Nanobody recognition of a GIY-YIG domain-containing protein

A glutamate sits in a loop amid a largely hydrophobic site, offering hydrogen bonds where its neighbours offer mostly aromatic rings and aliphatic chains. It belongs to the target, a GIY-YIG domain-containing protein from Bacteroidota, and the binder facing it is a nanobody. All structures and binding outcomes described here are computed predictions, not measurements.

Target sequence: MGLARSLWASSKGTDFLFLKIFMEFFIYILYSEGSNVYYIGHTNDFIRRLEEHNTSKHLTFTAKHRPWVLKVVYACGNLKAEAVKIERFIKRQKSRNLIERLIEGSELTGILSQLVRVPHVRD

Starting nanobody: QLQLVESGGGLVQAGGSMRLSCAASGSIIYKYMGWHRQAPGKQRELVAAIGVFRTIYDDSVKGRFTISRDNTKNTVYLQMNSLKVEDTAVYYCARIRKNDGFYDYWGQGTQVTVSS

Predicted structure:
Amino acid sequence: MGLARSLWASSKGTDFLFLKIFMEFFIYILYSEGSNVYYIGHTNDFIRRLEEHNTSKHLTFTAKHRPWVLKVVYACGNLKAEAVKIERFIKRQKSRNLIERLIEGSELTGILSQLVRVPHVRD
Amino acid sequence: QLQLVESGGGLVQAGGSMRLSCAASGSIIYKYMGWHRQAPGKQRELVAAIGVFRTIYDDSVKGRFTISRDNTKNTVYLQMNSLKVEDTAVYYCARIRKNDGFYDYWGQGTQVTVSS
């Protein structure tokens, strides 16, 4: 069965329900050793997002600090809006100490207590 | 590319249990994986899916079936308990593409037959 025909058959019910119900969102932290800076973002696919930060022509903001290494990923549920809130909260603290605590897996409180560390992310 | 091979199917009496396995030829860590089934004369339907942390189930199998994974073995499981004749089908493993929910790899299937 060709790909186009598969799209017609499978996409109408399963894709819609899957995207609405199943989607997982993550907070991720990247590090640039060359620039000694961190980058915080959210995504539904942190493997692809890391590749984009390191290779994509469309992400010119991060290009000057390449290469980026993924330091930690946290799951934050199935709501994009919640991931945005958490990312914004972390960025507003302007605290390198907080970022380093997140990377080390230190105890988290407040809005951050809902985060669940994704294992085996390094390397 | 990625190959998925299902095993563990067969004949089982109603009320019984069975565990299906789906061995992947490559890493499935962080991938969304699913079990589907197709009964004779019916359309293929989602049974269960597993992401990094979340699972979902079709209402007809909730409480009876459990999807799980072992990332070190690149294997997804479907534990099926309290089986009913209506669960008779070919069961397929698939990888689910996160961006659009389409299935980019399918196994060949394993038959499950539940007898009364």

Residues are numbered sequentially along each chain, not by an antibody scheme. In the starting complex the glutamate, target E24, forms hydrogen bonds with binder Y32 in CDR1 and with the CDR2 backbone at V52, F53 and R54. Binder L46, A49 and I56 cover target F18, while binder Y30 lies against target F46, I47 and V118. Each variant is made from the best design so far.

1. Given Y30N+I56L+D104Y, the variant is expected to fall far short of the starting design in binding the target. Binder Y30 combines its packing with hydrogen bonds to the backbone of target P119 and H120. Binder I56 rests on target F18 and F22, and D104 in CDR3 has no consistent partner. The variant cannot be placed reliably on the target. Loss of the tyrosine is a plausible cause, but the substitutions are not separated here.

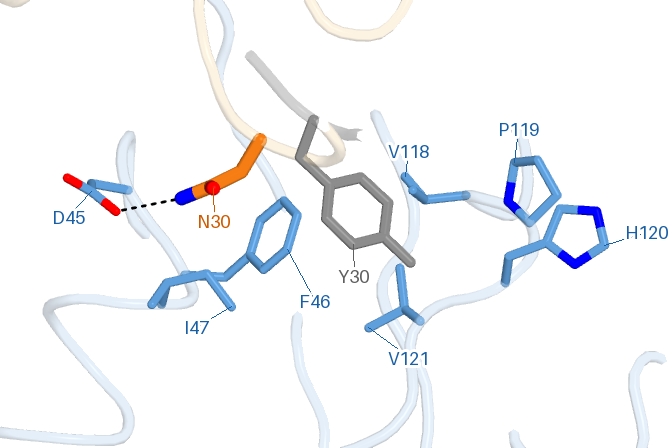
Y30N is shown near target F46, I47, V118 and H120, with the old side chain gray, the new one orange and the target's residues blue. Dashes in these pictures mark polar contacts in a single prediction; only those that persist from model to model count as bonds in the text.

2. On this prediction, Y30P would make binding much weaker. Proline has neither the aromatic ring that meets target F46, I47 and V118 nor a hydroxyl to offer the target backbone, and it may also distort CDR1. This substitution alone leaves the complex without a well-defined arrangement.

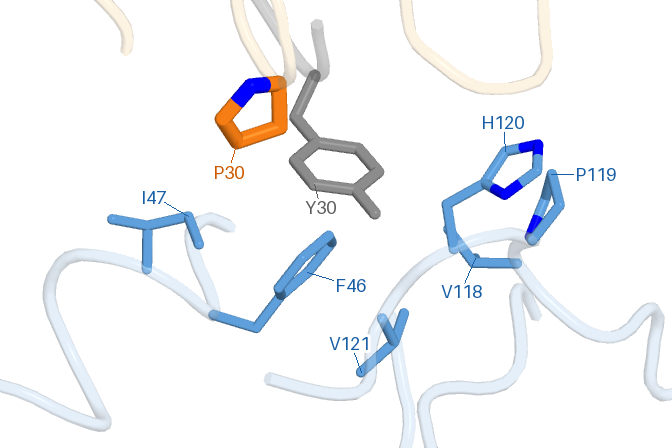
Y30P is shown near target F46, I47, V118 and H120, with the variant laid onto the earlier design's pose.

3. Of the starting design and the I96L variant, the better predicted binder is the starting design. Binder I96, in CDR3, only grazes target F18, yet with leucine the binding mode becomes uncertain. So marginal a contact does not explain the loss.

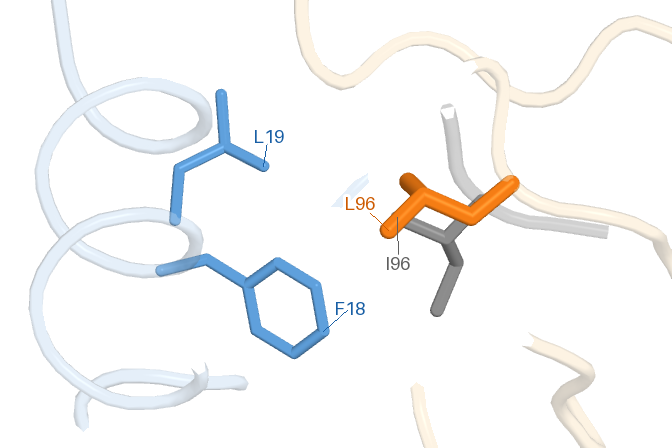
I96L is shown with target F18 and L19.

4. With F53V, the variant is expected to surpass the starting design in binding. The CDR2 phenylalanine lies against target A75, V116 and R117's neighbour V118. Valine keeps the contact with target A75 and the backbone hydrogen bond to target E24, and the nanobody shifts. The smaller side chain may let the loop seat more comfortably, even though it covers less surface. F53V is carried forward.

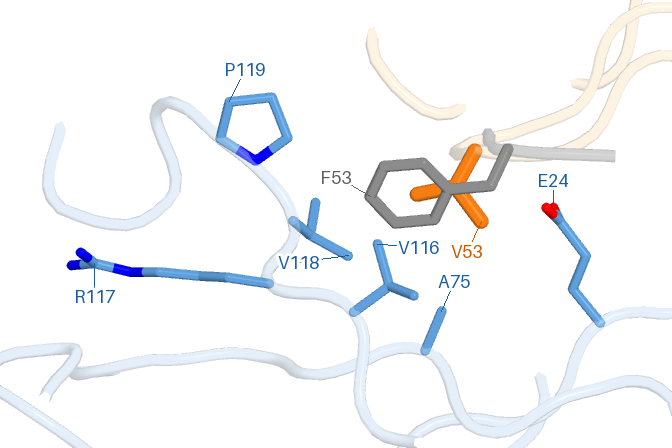
F53V is shown with target E24, A75, V116 and V118.

5. I50V would, as modelled, leave binding about the same. Either side chain at this CDR2 position merely brushes target F22, so the methyl group removed seems to matter little. The best design so far is unchanged.

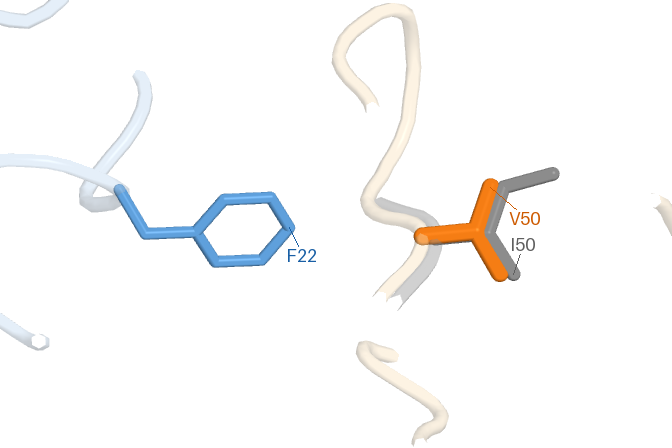
I50V is shown beside target F22.

6. Between the best design so far and the F102Y variant, neither is predicted to bind clearly better. Binder F102, in CDR3, has no lasting contact, whereas tyrosine reaches target G13, and binder G101 gains a backbone-to-backbone hydrogen bond with target D15. Binder A49 meanwhile loses its contact with target F22. The gains and the loss may cancel, and the substitution is not kept.

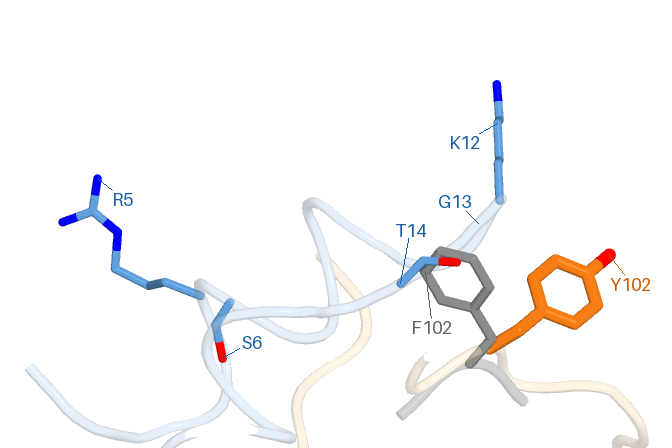
F102Y is shown with target K12, G13 and T14.

7. Given Y30H, the variant is expected to bind less well than the best design so far. Histidine still meets target F46, but gives up the tyrosine's contacts with target I47 and V118 and its hydrogen bond to the backbone of target H120. A smaller, more polar ring appears to fill only part of this hydrophobic patch.

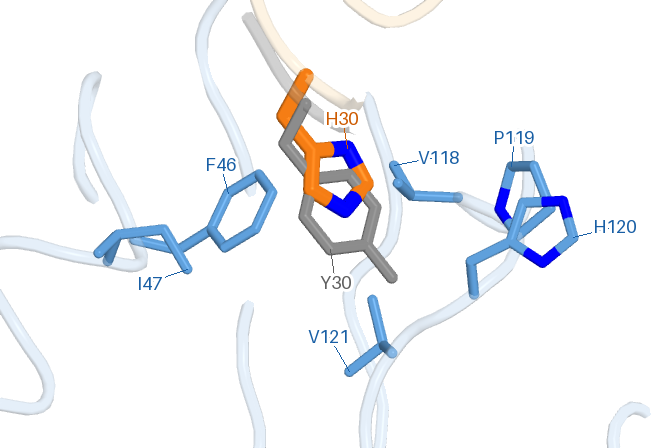
Y30H is shown with target F46, I47, V118 and H120.

8. On this prediction, G51F would weaken binding. The CDR2 glycine scarcely reaches target F22 and E24. Phenylalanine packs against both, and binder V53 gains a contact with target V118. However, binder Y32 loses its packing against target F22 and E24, and binder A49 parts from target F22. The new ring seems to displace existing contacts worth more than those it adds.

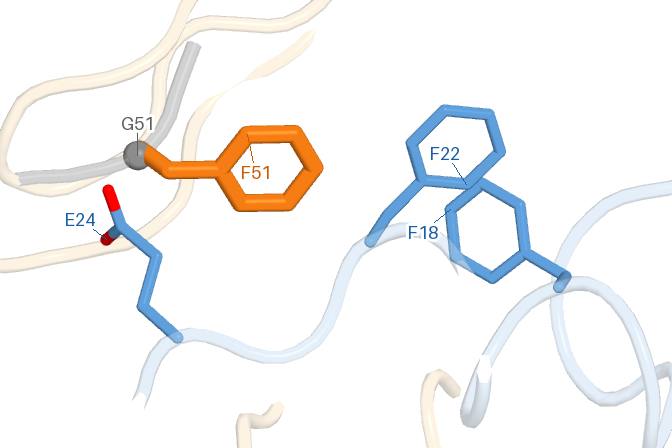
G51F is shown with target F18, F22 and E24.

9. Of the best design so far and the Y32I+G51D+Y103H variant, the former is by far the better predicted binder. Binder Y32 lies against target F22 and E24 and hydrogen bonds to both the backbone and side chain of that glutamate. An isoleucine side chain cannot make these bonds, and aspartate at binder position 51 would bring a like charge near target E24. Binder Y103 has no regular partner at this stage. No dependable complex emerges, so either explanation remains an inference.

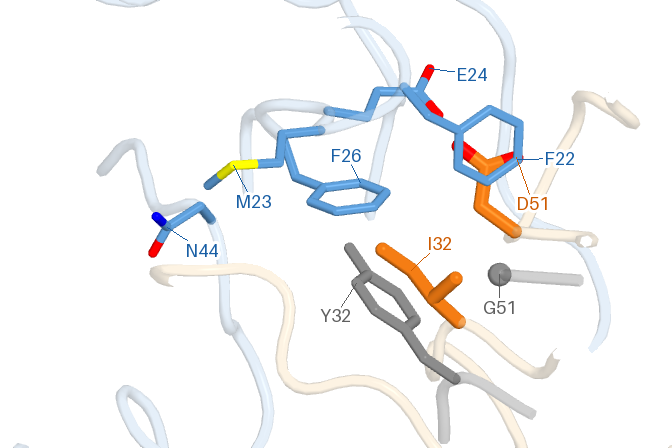
Y32I+G51D is shown with target F22, M23, E24 and F26.

10. With Y30V, the variant is expected to bind far less well than the best design so far. The tyrosine's packing and its hydrogen bond to the backbone of target H120 give way to an unsettled binding mode. Valine is nonpolar but short, which suggests that hydrophobicity without reach is not enough at target F46 and I47.

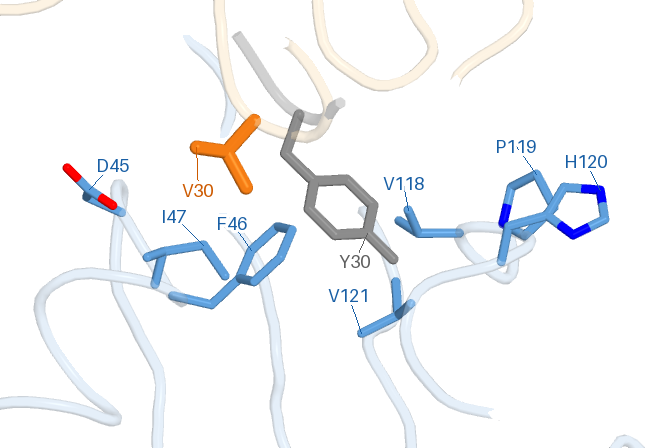
Y30V is shown with target F46, I47, V118 and H120.

11. Y105V would make no appreciable difference to computed binding. Neither tyrosine nor valine at this CDR3 position holds a contact with the target, which is consistent with its tolerance of a large change in shape. The tyrosine stays.

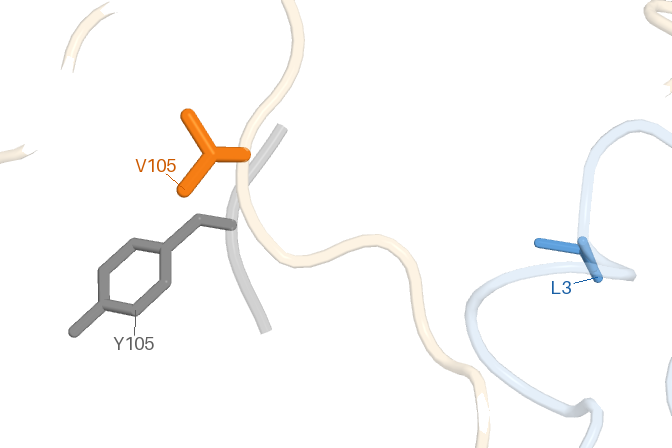
Y105V is shown with target L3.

12. Between the Y30I+R54W+R97Y variant and the best design so far, the prediction strongly favors the latter. Besides Y30, the binder loses R54, which hydrogen bonds to the backbone of target I21 and F22 and lies along target F22, E24 and N78. Binder R97, in CDR3, has no persistent contact. The variant finds no convincing placement. The earlier results at position 30 make Y30I a likely contributor, while the effect of R54W cannot be judged separately.

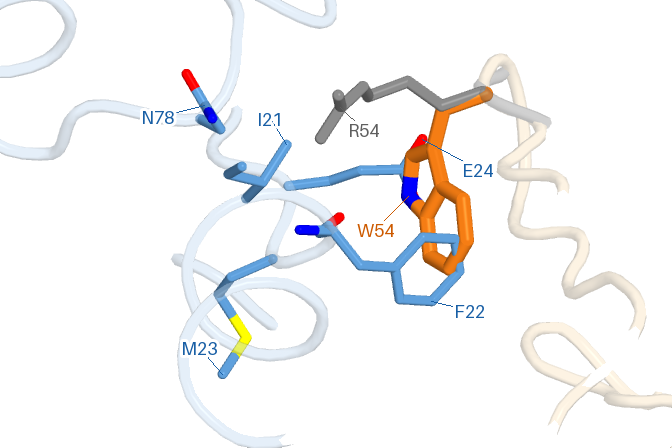
R54W is shown near target I21, F22, E24 and N78, with the variant laid onto the earlier design's pose.

13. Given Y30W+I50F+G51H, binding is expected to fall far below that of the best design so far. Tryptophan replaces the binder's well-packed tyrosine with a larger ring system lacking a hydroxyl. The other substitutions add bulk where CDR2 only skims target F22 and E24. Crowding is a reasonable guess, but there is no trustworthy structure of the complex to confirm it.

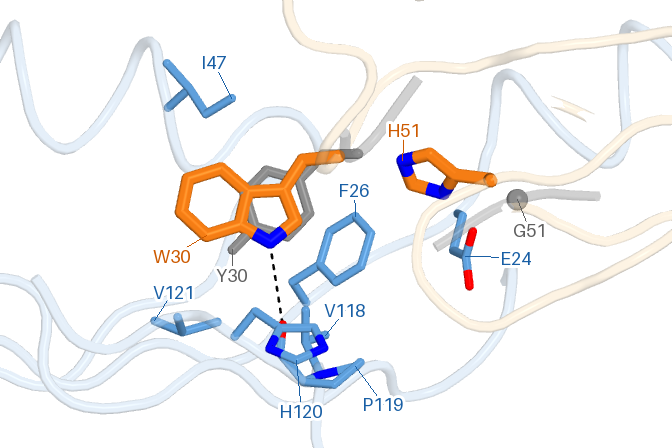
Y30W+G51H is shown with target E24, F26, I47, V118 and H120.

14. On this prediction, I50V+R54Y+I56K would make binding stronger. At binder position 54, tyrosine keeps the backbone hydrogen bond to target E24 but trades arginine's bonds to target I21 and F22 for one to the backbone of target G77, and it packs against target E24, A75 and G77. Binder K56 retains isoleucine's contacts with target F18 and F22 and adds target I21, presumably through its long methylene chain. Binder V50 remains at the margin of target F22. The nanobody shifts, bringing its Y32 and I96 against target L19 and its V53 against target V116, while its A49 leaves target F22. Since I50V alone is neutral, the gain probably involves position 54, position 56 or both. All three substitutions are carried forward.

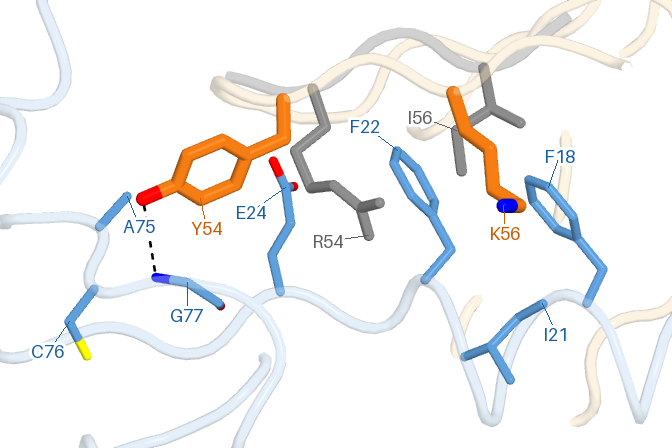
R54Y+I56K is shown with target F18, I21, F22, E24, A75 and G77.

15. Of the best design so far and its Y30N variant, the better predicted binder is the one with tyrosine. Asparagine hydrogen bonds to target D45 and still touches target I47, but lacks the tyrosine's contacts with target F46 and the backbone of target H120. As the nanobody moves, binder V52 picks up target F46, binder Y32 loses a hydrogen bond to target E24, and binder I96 leaves target L19. The new polar contact apparently does not repay these losses.

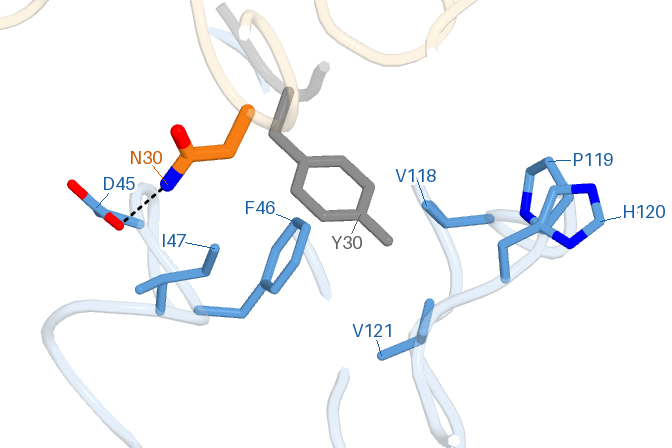
Y30N is shown with target D45, F46, I47 and H120.

16. With T55S+N99S+Y103L, the variant is expected to surpass the best design so far in binding. In CDR3, Y103 by now packs against target D15 and hydrogen bonds to it, whereas leucine settles on target W8, a suitable partner for a nonpolar side chain. Binder S99 lightly touches target L19, where asparagine has no stable contact, and binder position 55 stays at the edge of target F22. Binder I96 loses its packing against target L19. The leucine contact is an attractive explanation, though no variant isolates it. All three substitutions are carried forward.

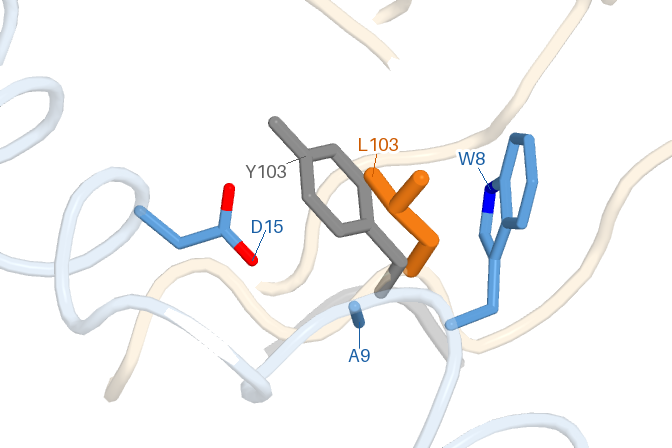
Y103L is shown with target W8, A9 and D15.

17. V52N+V53H+I96V would, as modelled, make binding much weaker. Binder V52 rests on target F26 and V118, binder V53 rests on target A75 and V116, and both bond to target E24 through their backbone. Binder I96 is only in glancing contact with target F18 and L19. The variant has no reliable binding mode. Polar side chains probably suit the valines' hydrophobic surroundings poorly, but I96V may also contribute, given the sensitivity of that position to leucine.

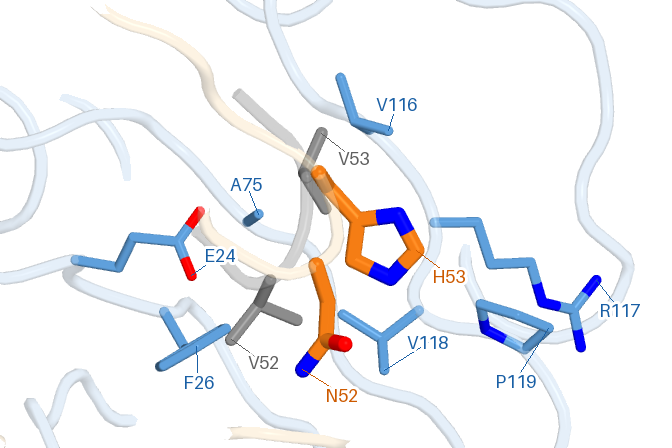
V52N+V53H is shown with target E24, F26, A75, V116 and V118.

The best design overall is variant 16, which carries I50V+F53V+R54Y+T55S+I56K+N99S+Y103L. It is predicted to bind far better than the starting nanobody, and its interface is modelled with confidence.

Final nanobody: QLQLVESGGGLVQAGGSMRLSCAASGSIIYKYMGWHRQAPGKQRELVAAVGVVYSKYDDSVKGRFTISRDNTKNTVYLQMNSLKVEDTAVYYCARIRKSDGFLDYWGQGTQVTVSS

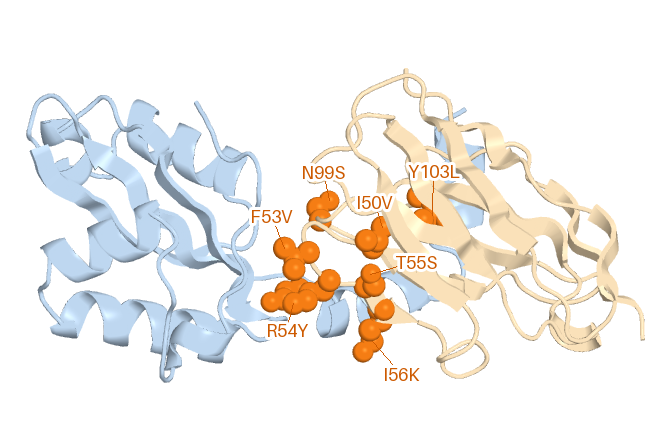
The whole final complex is shown with the target pale blue, the binder pale orange and the side chains that differ from the start as orange spheres.

The predictions favor a binder that surrounds target E24 with hydrogen bonds, from Y32 and from the CDR2 backbone at positions 52 to 54, and covers the hydrophobic surface around it. Binder Y32 also packs against target L19, F22 and M23. At binder position 30, tyrosine against target F46 and I47 is preferred to every replacement tried alone. Compact nonpolar side chains suit binder positions 52 and 53, with valine preferred to phenylalanine at 53.

Other preferences are supported only in combination: binder Y54 against target A75 and G77, binder K56 across target F18, I21 and F22, and binder L103 on target W8. Binder L46 and A49 on target F18, and binder W106 on target A4, complete the interface but are untested. Binder positions 50, 102 and 105 tolerate the single substitutions tried.

The predictions argue against shortening binder Y30, placing a bulky ring at G51 or exchanging I96 for leucine. Less certainly, because the evidence comes from combined substitutions, they also disfavor replacing binder Y32, bringing an acidic side chain near target E24, or putting polar side chains at binder positions 52 and 53.